Mutating an antibody Fv against a putative pterin-4-alpha-carbinolamine dehydratase

The target, a putative pterin-4-alpha-carbinolamine dehydratase or one domain of it: MAVLSKAELDELLEKQQGWELQDGKLVREWRFRDFVEAMKFVDFVAEVAEEAGHHPDIDIRYNKVKLGLVTHDEGGISSKDADMAARLGARFDI

The starting Fv: VH: QVQLQESGPGLVKPSQTLSLTCSFSGFTLSENSYGVGWIRQPSGKGLEWLAHINSKDKKRYNPSLKSRLTISKDTSKNQVSLKITSVTAADTAVYFCARQDNVPGDFDSWGQGTLVTVSS VL: DIQMTQSTSSLSASVGDRVTITCRASQSVSILLNWYQQKPGKAVKLLIYWTRRLESGVPSRFSGSGSGTDYTLTISSLQQEDFATYFCQQDYDQSLTFGQGTKLEIK

A model of the two together, with the target as the first chain:
Amino acid sequence: MAVLSKAELDELLEKQQGWELQDGKLVREWRFRDFVEAMKFVDFVAEVAEEAGHHPDIDIRYNKVKLGLVTHDEGGISSKDADMAARLGARFDI
Amino acid sequence: QVQLQESGPGLVKPSQTLSLTCSFSGFTLSENSYGVGWIRQPSGKGLEWLAHINSKDKKRYNPSLKSRLTISKDTSKNQVSLKITSVTAADTAVYFCARQDNVPGDFDSWGQGTLVTVSS
Amino acid sequence: DIQMTQSTSSLSASVGDRVTITCRASQSVSILLNWYQQKPGKAVKLLIYWTRRLESGVPSRFSGSGSGTDYTLTISSLQQEDFATYFCQQDYDQSLTFGQGTKLEIK
């Protein structure tokens, strides 16, 4: 898989509202009703990550979950990161 | 404690617009945890999802029916409405509204349903 | 749209039996599959979400399994209150399609 070009990354960020680039990673934070709902979201992310063979950084602060997507082996943001960002953003556009 | 109740006309003539209202209690659409969806069941058939609206007024429609569907909400009244235009006999069904939990995304509380018959 | 097929439309069993209801998707739904119970005169009830996660208040005799295209709902020891129609529903794409249902009749 290939790292996205600057043009591809700019297009991604325009289409995938809610995600932003931070320290070379695609990042997005969700806020939930409580810790139980946050952990259900984390469980879903885990299922998607295991299926894709591609795992985000997951930071859990009570009812807030921040995801960070990057492909370390490629040194940048790849199509795997973009696909996961699109799927999670669309499913949980909340 | 969560309750949803559908109301509708019972009988609708072909080509008319079918209007349905879901009144609910035990939750609100001002909470960013829920949405309300509509599902129907023709006699002797399975369930068919129609539409969904969430607390941020984001709307989704069954793609095969989208041109005929309009969903809306009135948060102050705890109501969600569905309109189906140009009805035919194929629209005869029991119509359910259901609460959709934003996570995991399932329909976790349903109304009892209301029968709508499309007949001349 | 992803088609959901429940190949058995009606199934008869006795109280105490172990019952398995199957659901097949036309393409992988990646464990994003729910099970619902419908009884005459009662609201439809969510039983299981994401293949195997039991909804709060649902008896532990209900369980789910599967992956990819093939999914099952199991009732380990059938009770009289379990006669109902059971629907699977995929939650993978925006179409949210249901299976046609399996009616479980108690002998």

The site combines a helical surface (E37, K40, F41, D43, F44, E47, E51, R87, A90, R91) with loop residues F32, R33, F92, D93 and I94. Target residues have no prefix, H: and L: mark the binder's heavy and light chains, and numbering is sequential along each chain. All structures and mutation effects here come from computed models of the interface, not from measurements. Each variant is compared with the baseline, the best design up to that point.

The first variant combines H:Y34Q in CDR-H1, L:I31R in CDR-L1 and L:W50R in CDR-L2, and is predicted to bind far more weakly. Originally H:Y34 hydrogen-bonds to R33, L:I31 rests against E47, and L:W50 covers K40 and F44. The variant has no reliable placement, but trading an aromatic ring for a positive charge beside K40 is a plausible liability.

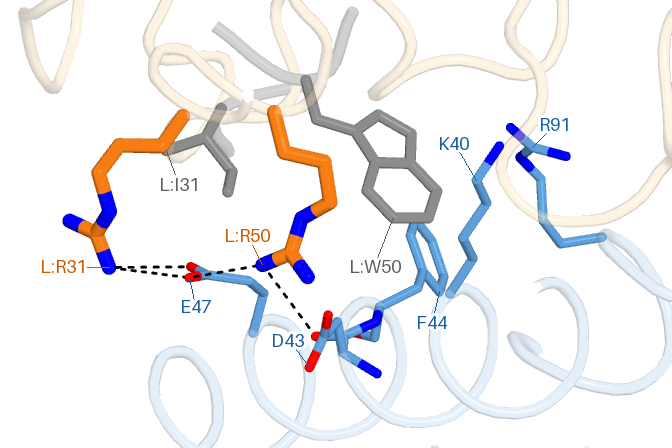
L:W50R and L:I31R near K40, F44 and E47, with old side chains gray, new ones orange and target residues blue. Each close-up shows one of several predicted models, with close polar atoms joined by dashes; only those that persist from model to model count as bonds in the text.

H:S33H, H:V103Q and L:W50Y together score far below the baseline. H:S33 in CDR-H1 only grazes R33 and E37, whereas H:V103 in CDR-H3 nestles among F32, E37, K40, F41 and F92. No dependable complex emerges, though a polar amide probably suits those phenylalanines poorly.

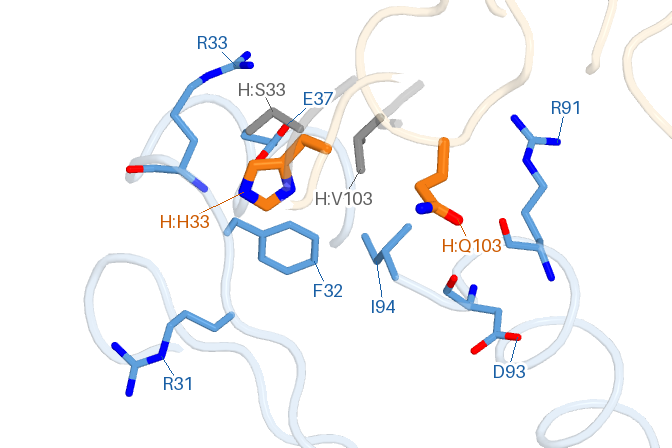
H:V103Q and H:S33H, laid onto the earlier design's pose, near F32, R33 and E37.

For H:N32L in CDR-H1, H:K58D in CDR-H2 and L:D91S in CDR-L3, the predicted effect is negative. The binder shifts, with the new leucine against I94 and the new aspartate against F92. Salt bridges from H:K58 to D93 and L:D91 to R91 disappear, and H:V103 leaves F32 and E37, losses that seem to outweigh the new packing.

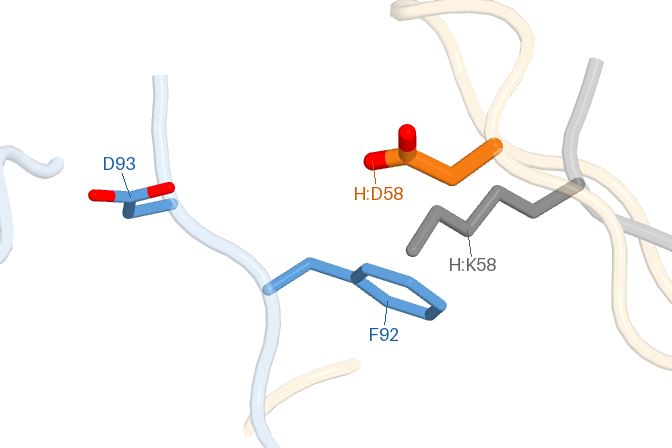
H:K58D beside F92 and D93.

With H:G105N in CDR-H3 and L:Q94K in CDR-L3, the Fv is predicted to bind more tightly. Direct contacts don't explain it: H:105 only brushes R91 and L:94 has no lasting partner, before or after. Nearby, the backbone hydrogen bond to R91 passes from H:P104 to H:V103, and H:P104 settles against K40. Both mutations enter the baseline.

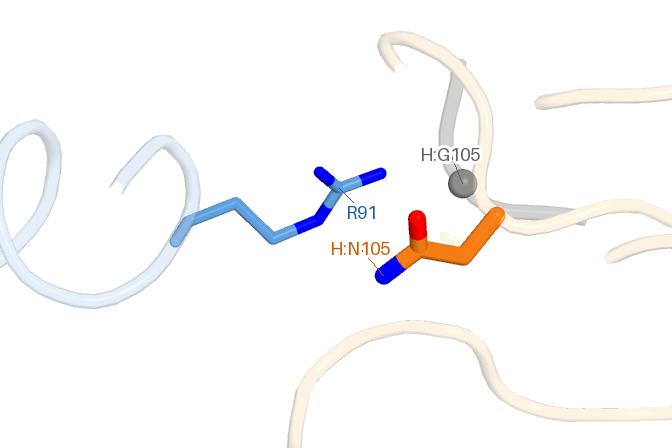
H:G105N beside R91.

H:K56H in CDR-H2, L:S30R in CDR-L1 and L:D91E score below the new baseline. H:56 loses a marginal touch on I94, while the glutamate keeps the R91 salt bridge without the backbone hydrogen bond. The arginine pairs with E51 but puts positive charge near R87, which the serine hydrogen-bonds, so repulsion may offset the gain.

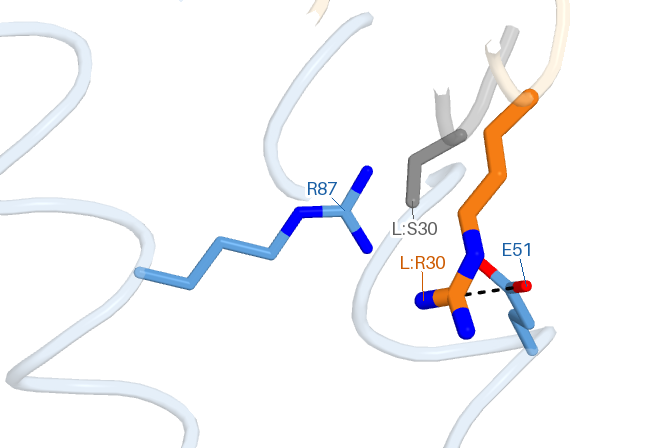
L:S30R with E51 and R87.

A variant with L:R52K in CDR-L2 plus L:D91T and L:L96W in CDR-L3 is predicted to bind more weakly. The lysine drops the arginine's salt bridge to E47, and neither residue at L:96 steadily reaches the target. Threonine gives up both the salt bridge and the backbone bond to R91, a likely cost even though L:Y92 gains contact there.

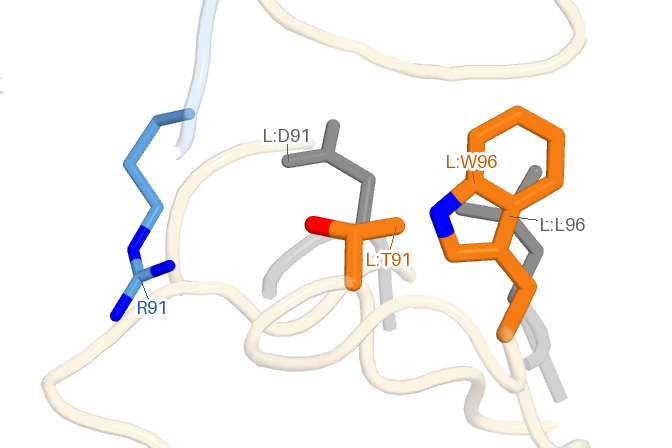
L:D91T and L:L96W with R91.

The predicted effect of H:S30E in CDR-H1 with H:V103I is strongly negative. H:30 has no steady partner either way. Isoleucine retains K40, F41 and F92 but loses F32, E37 and the backbone bond to R91, and H:P104 comes off K40. The extra methyl group may unseat this version of the loop, although its effect isn't isolated.

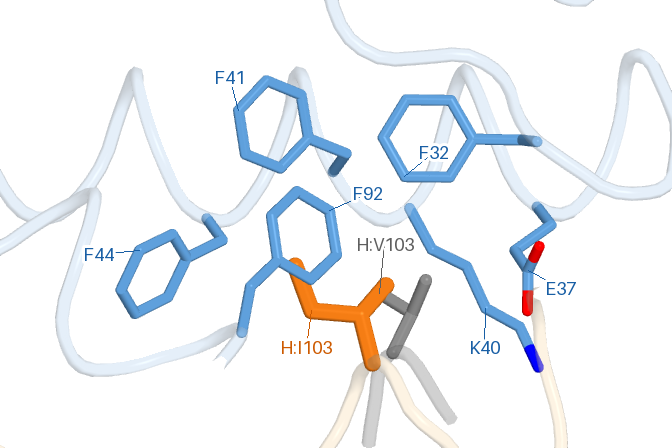
H:V103I among F32, K40, F41 and F92.

Pairing H:N102W in CDR-H3 with the framework mutation L:Y49G gives a variant that scores far below the baseline. Tryptophan lies against F32 and I94, where asparagine only skims the surface. However, glycine removes the tyrosine's packing against K40, and CDR-H3 loses its R91 backbone bond and the H:P104 contact with K40. Extra packing at the edge apparently cannot replace these.

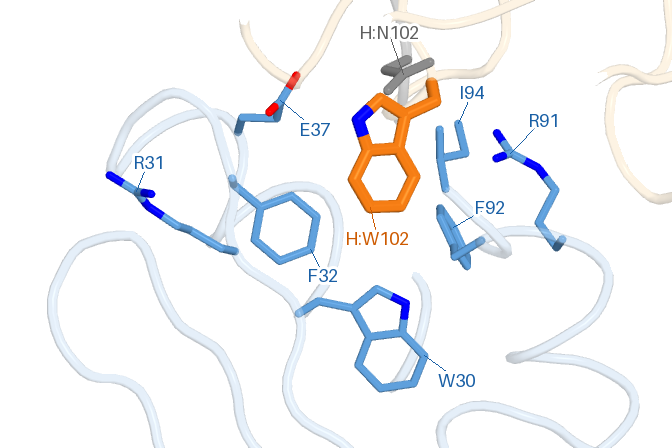
H:N102W near F32, F92 and I94.

H:V103E, H:P104Y and L:R53K lead to much weaker predicted binding. In the baseline, the valine sits among phenylalanines, the proline meets K40, and L:R53 in CDR-L2 bridges D43 and E47. The new geometry is uncertain, but burying a carboxylate among aromatic rings and beside E37 is probably expensive.

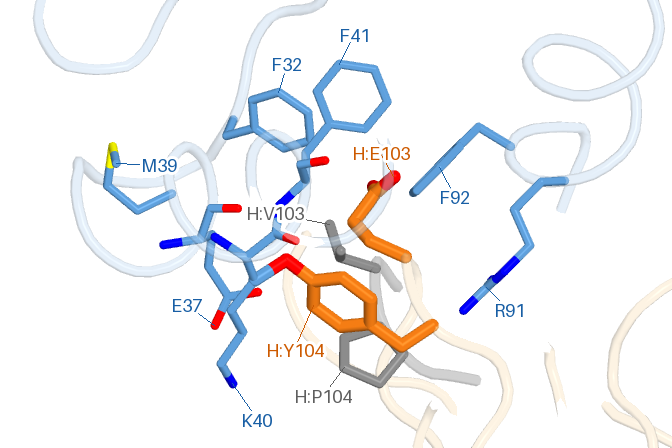
H:V103E and H:P104Y near E37, K40, F41 and R91.

With H:S33D and L:W50Y, the predicted effect is heavily negative. The serine makes only glancing contact with R33, while the tryptophan spans K40 and F44. A smaller ring may cover that surface less well, but there is no trustworthy pose to check, and the aspartate could also contribute.

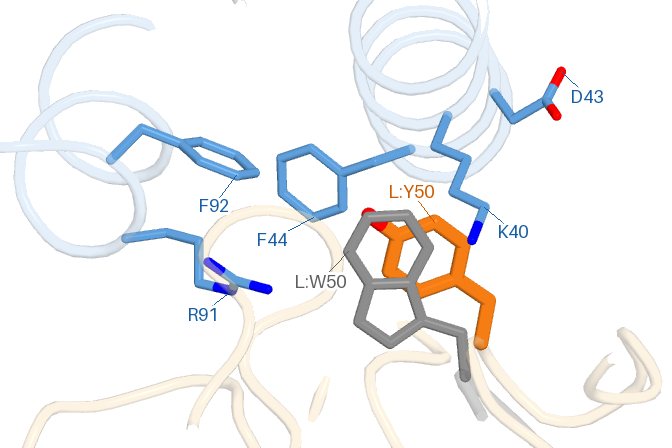
L:W50Y with K40, D43 and F44.

H:Y34D, H:D101K and H:V103E score far below the baseline. They remove the tyrosine that holds R33, reverse a CDR-H3 charge that pairs with R33 and K40, and put an acid at the hydrophobic position. The binder cannot be placed with confidence, and any of the three could be responsible.

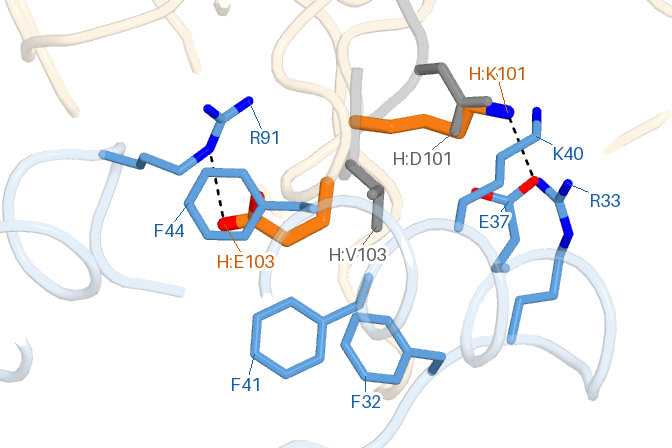
H:V103E and H:D101K near R33, E37, K40 and F41.

The Fv carrying H:Y34H and H:V103L is predicted to bind far more weakly. Its contacts are unresolved. Histidine may not reproduce the tyrosine's hydrogen bond and packing with R33, and leucine branches differently from valine, so hydrophobicity alone may not be enough among F32, F41 and F92.

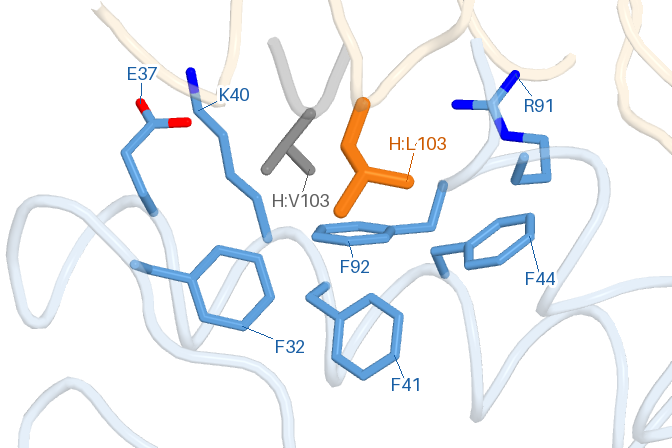
H:V103L among F32, F41 and F92.

Combining H:N102L, H:V103I and L:D91T has a large negative predicted effect. No convincing pose results. Removing the aspartate that pairs with R91 is one suspect, and another is crowding, since leucine replaces a lightly engaged asparagine just as its neighbor grows.

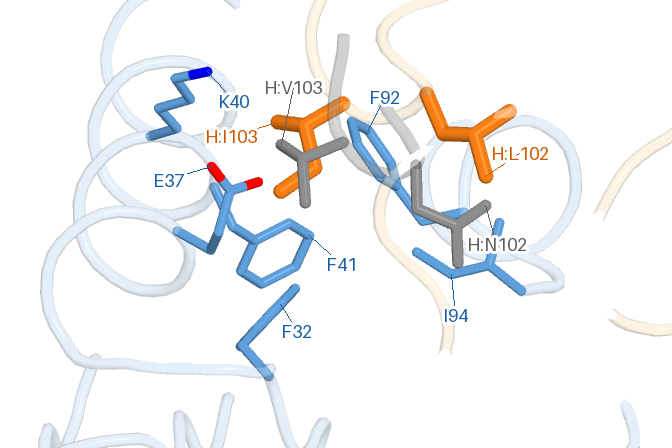
H:V103I and H:N102L near F32, F41, F92 and I94.

H:D101G, H:N102G and H:N105F, all in CDR-H3, score far below the baseline. The aspartate's salt bridges to R33 and K40 vanish, while the other two positions stay in marginal contact. H:V103 loses its R91 bond and H:P104 leaves K40, perhaps because adjacent glycines loosen the loop.

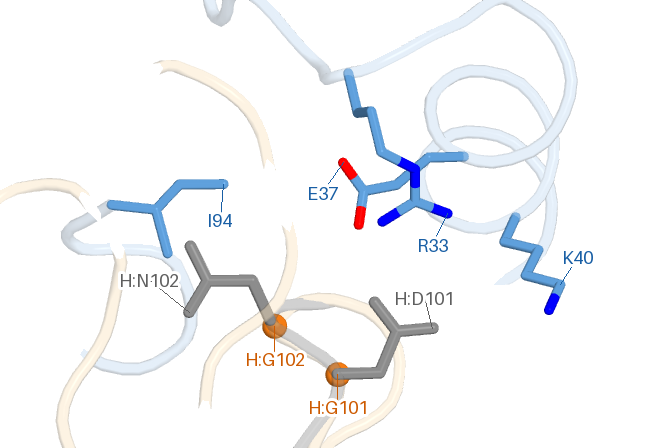
H:N102G and H:D101G near R33, E37 and K40.

Much weaker binding is predicted for H:S33D, H:Y34A and L:R53Y. H:33 still just brushes R33, but alanine loses the tyrosine's grip on that arginine, which now lies near the like-charged H:R99. L:Y53 touches D43 and hydrogen-bonds to E47, probably a poor exchange for salt bridges to both.

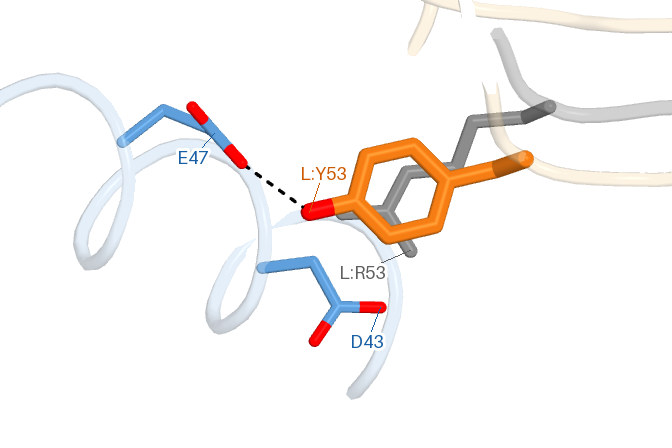
L:R53Y with D43 and E47.

H:P104E, L:L32D and L:R52K have a positive predicted effect. Glutamate turns the proline's packing against K40 into a salt bridge, and its backbone bonds to R91. In CDR-L1, aspartate keeps the leucine's F44 contact and replaces packing against R91 with a salt bridge. Matching these basic residues plausibly outweighs the lost bridges from L:R52 to E47 and H:D101 to R33. All three mutations join the baseline.

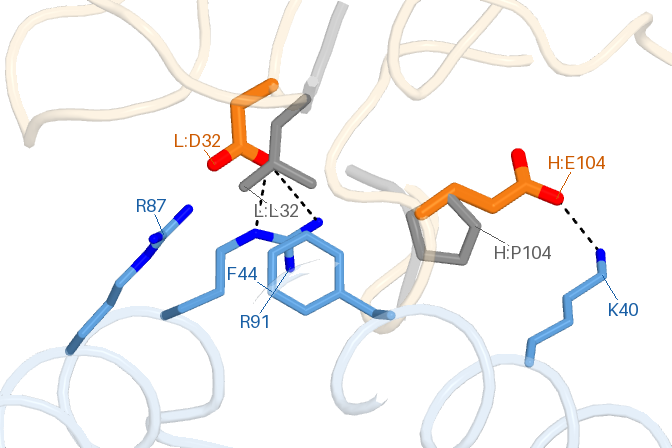
L:L32D and H:P104E with K40, F44, R87 and R91.

H:S33A, H:E104D and L:S30G score below this baseline. Alanine preserves the packing against R33. The shorter acid still pairs with K40 but lacks the backbone bond to R91, and glycine forfeits the serine's hydrogen bonds to E51 and R87. Either loss could account for the drop.

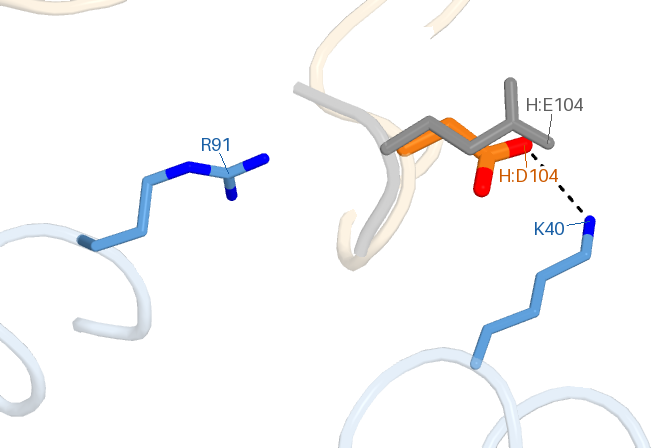
H:E104D with K40 and R91.

With H:N102A, H:V103I and L:L96W, the Fv is predicted to bind more tightly. Alanine gives up packing against I94, and L:96 still has no steady partner. Isoleucine keeps F32, K40, F41 and the R91 backbone bond, and adds F92. Given its earlier showings, it may need the smaller neighbor or the recently acquired acids to fit, though no variant separates these possibilities. All three mutations are kept.

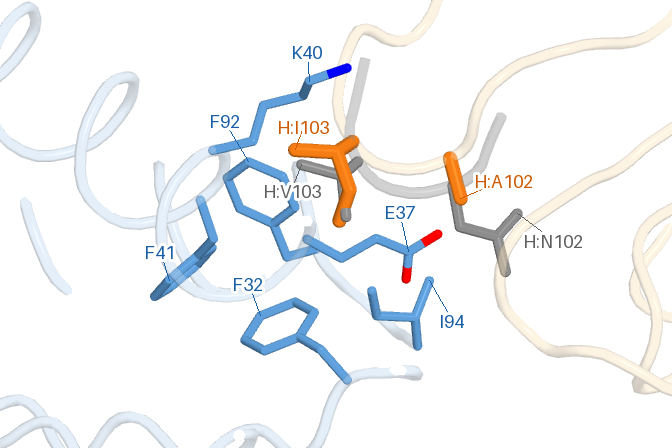
H:V103I and H:N102A near F32, F41, F92 and I94.

That variant is the best overall, with a confidently modelled interface and much tighter predicted binding than the start. It carries H:N102A, H:V103I, H:P104E, H:G105N, L:L32D, L:R52K, L:Q94K and L:L96W.

Its sequence: VH: QVQLQESGPGLVKPSQTLSLTCSFSGFTLSENSYGVGWIRQPSGKGLEWLAHINSKDKKRYNPSLKSRLTISKDTSKNQVSLKITSVTAADTAVYFCARQDAIENDFDSWGQGTLVTVSS VL: DIQMTQSTSSLSASVGDRVTITCRASQSVSIDLNWYQQKPGKAVKLLIYWTKRLESGVPSRFSGSGSGTDYTLTISSLQQEDFATYFCQQDYDKSWTFGQGTKLEIK

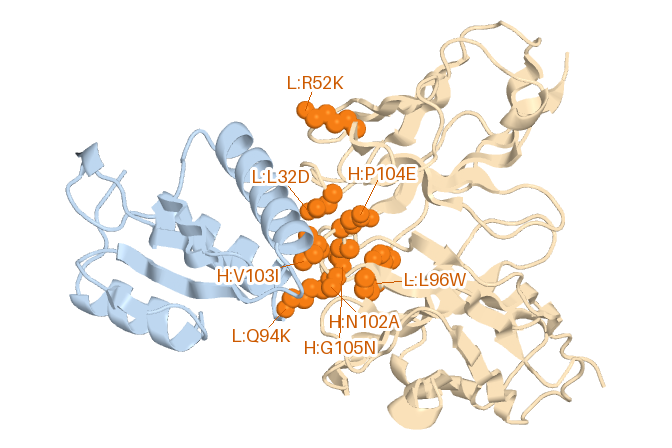
The whole final complex, with the target pale blue, the binder pale orange and side chains that differ from the start as orange spheres.

For this target, the predictions favor a hydrophobic center ringed by matched charges. H:103 wants a beta-branched nonpolar side chain among F32, F41 and F92: valine, or isoleucine in a suitable context. Tryptophan at L:50 covers K40 and F44, with L:I31 alongside. Around them, the favored arrangement has glutamate at H:104 facing K40, aspartate at L:32 facing R87 and R91, arginine at L:53 facing D43 and E47, and lysine at H:58 facing D93. Serine at L:30 serves both E51 and R87, H:E31 and H:S33 engage R33 and E37 respectively, and the CDR-H3 backbone bonds to R91.

The predictions argue against polar or charged residues at H:103, replacing L:W50, H:Y34 or L:D91, and glycines that strip away contacting side chains. Because every variant carries several mutations, these preferences are inferred from combinations, and a mutation from a losing set can still be worth retrying with different neighbors.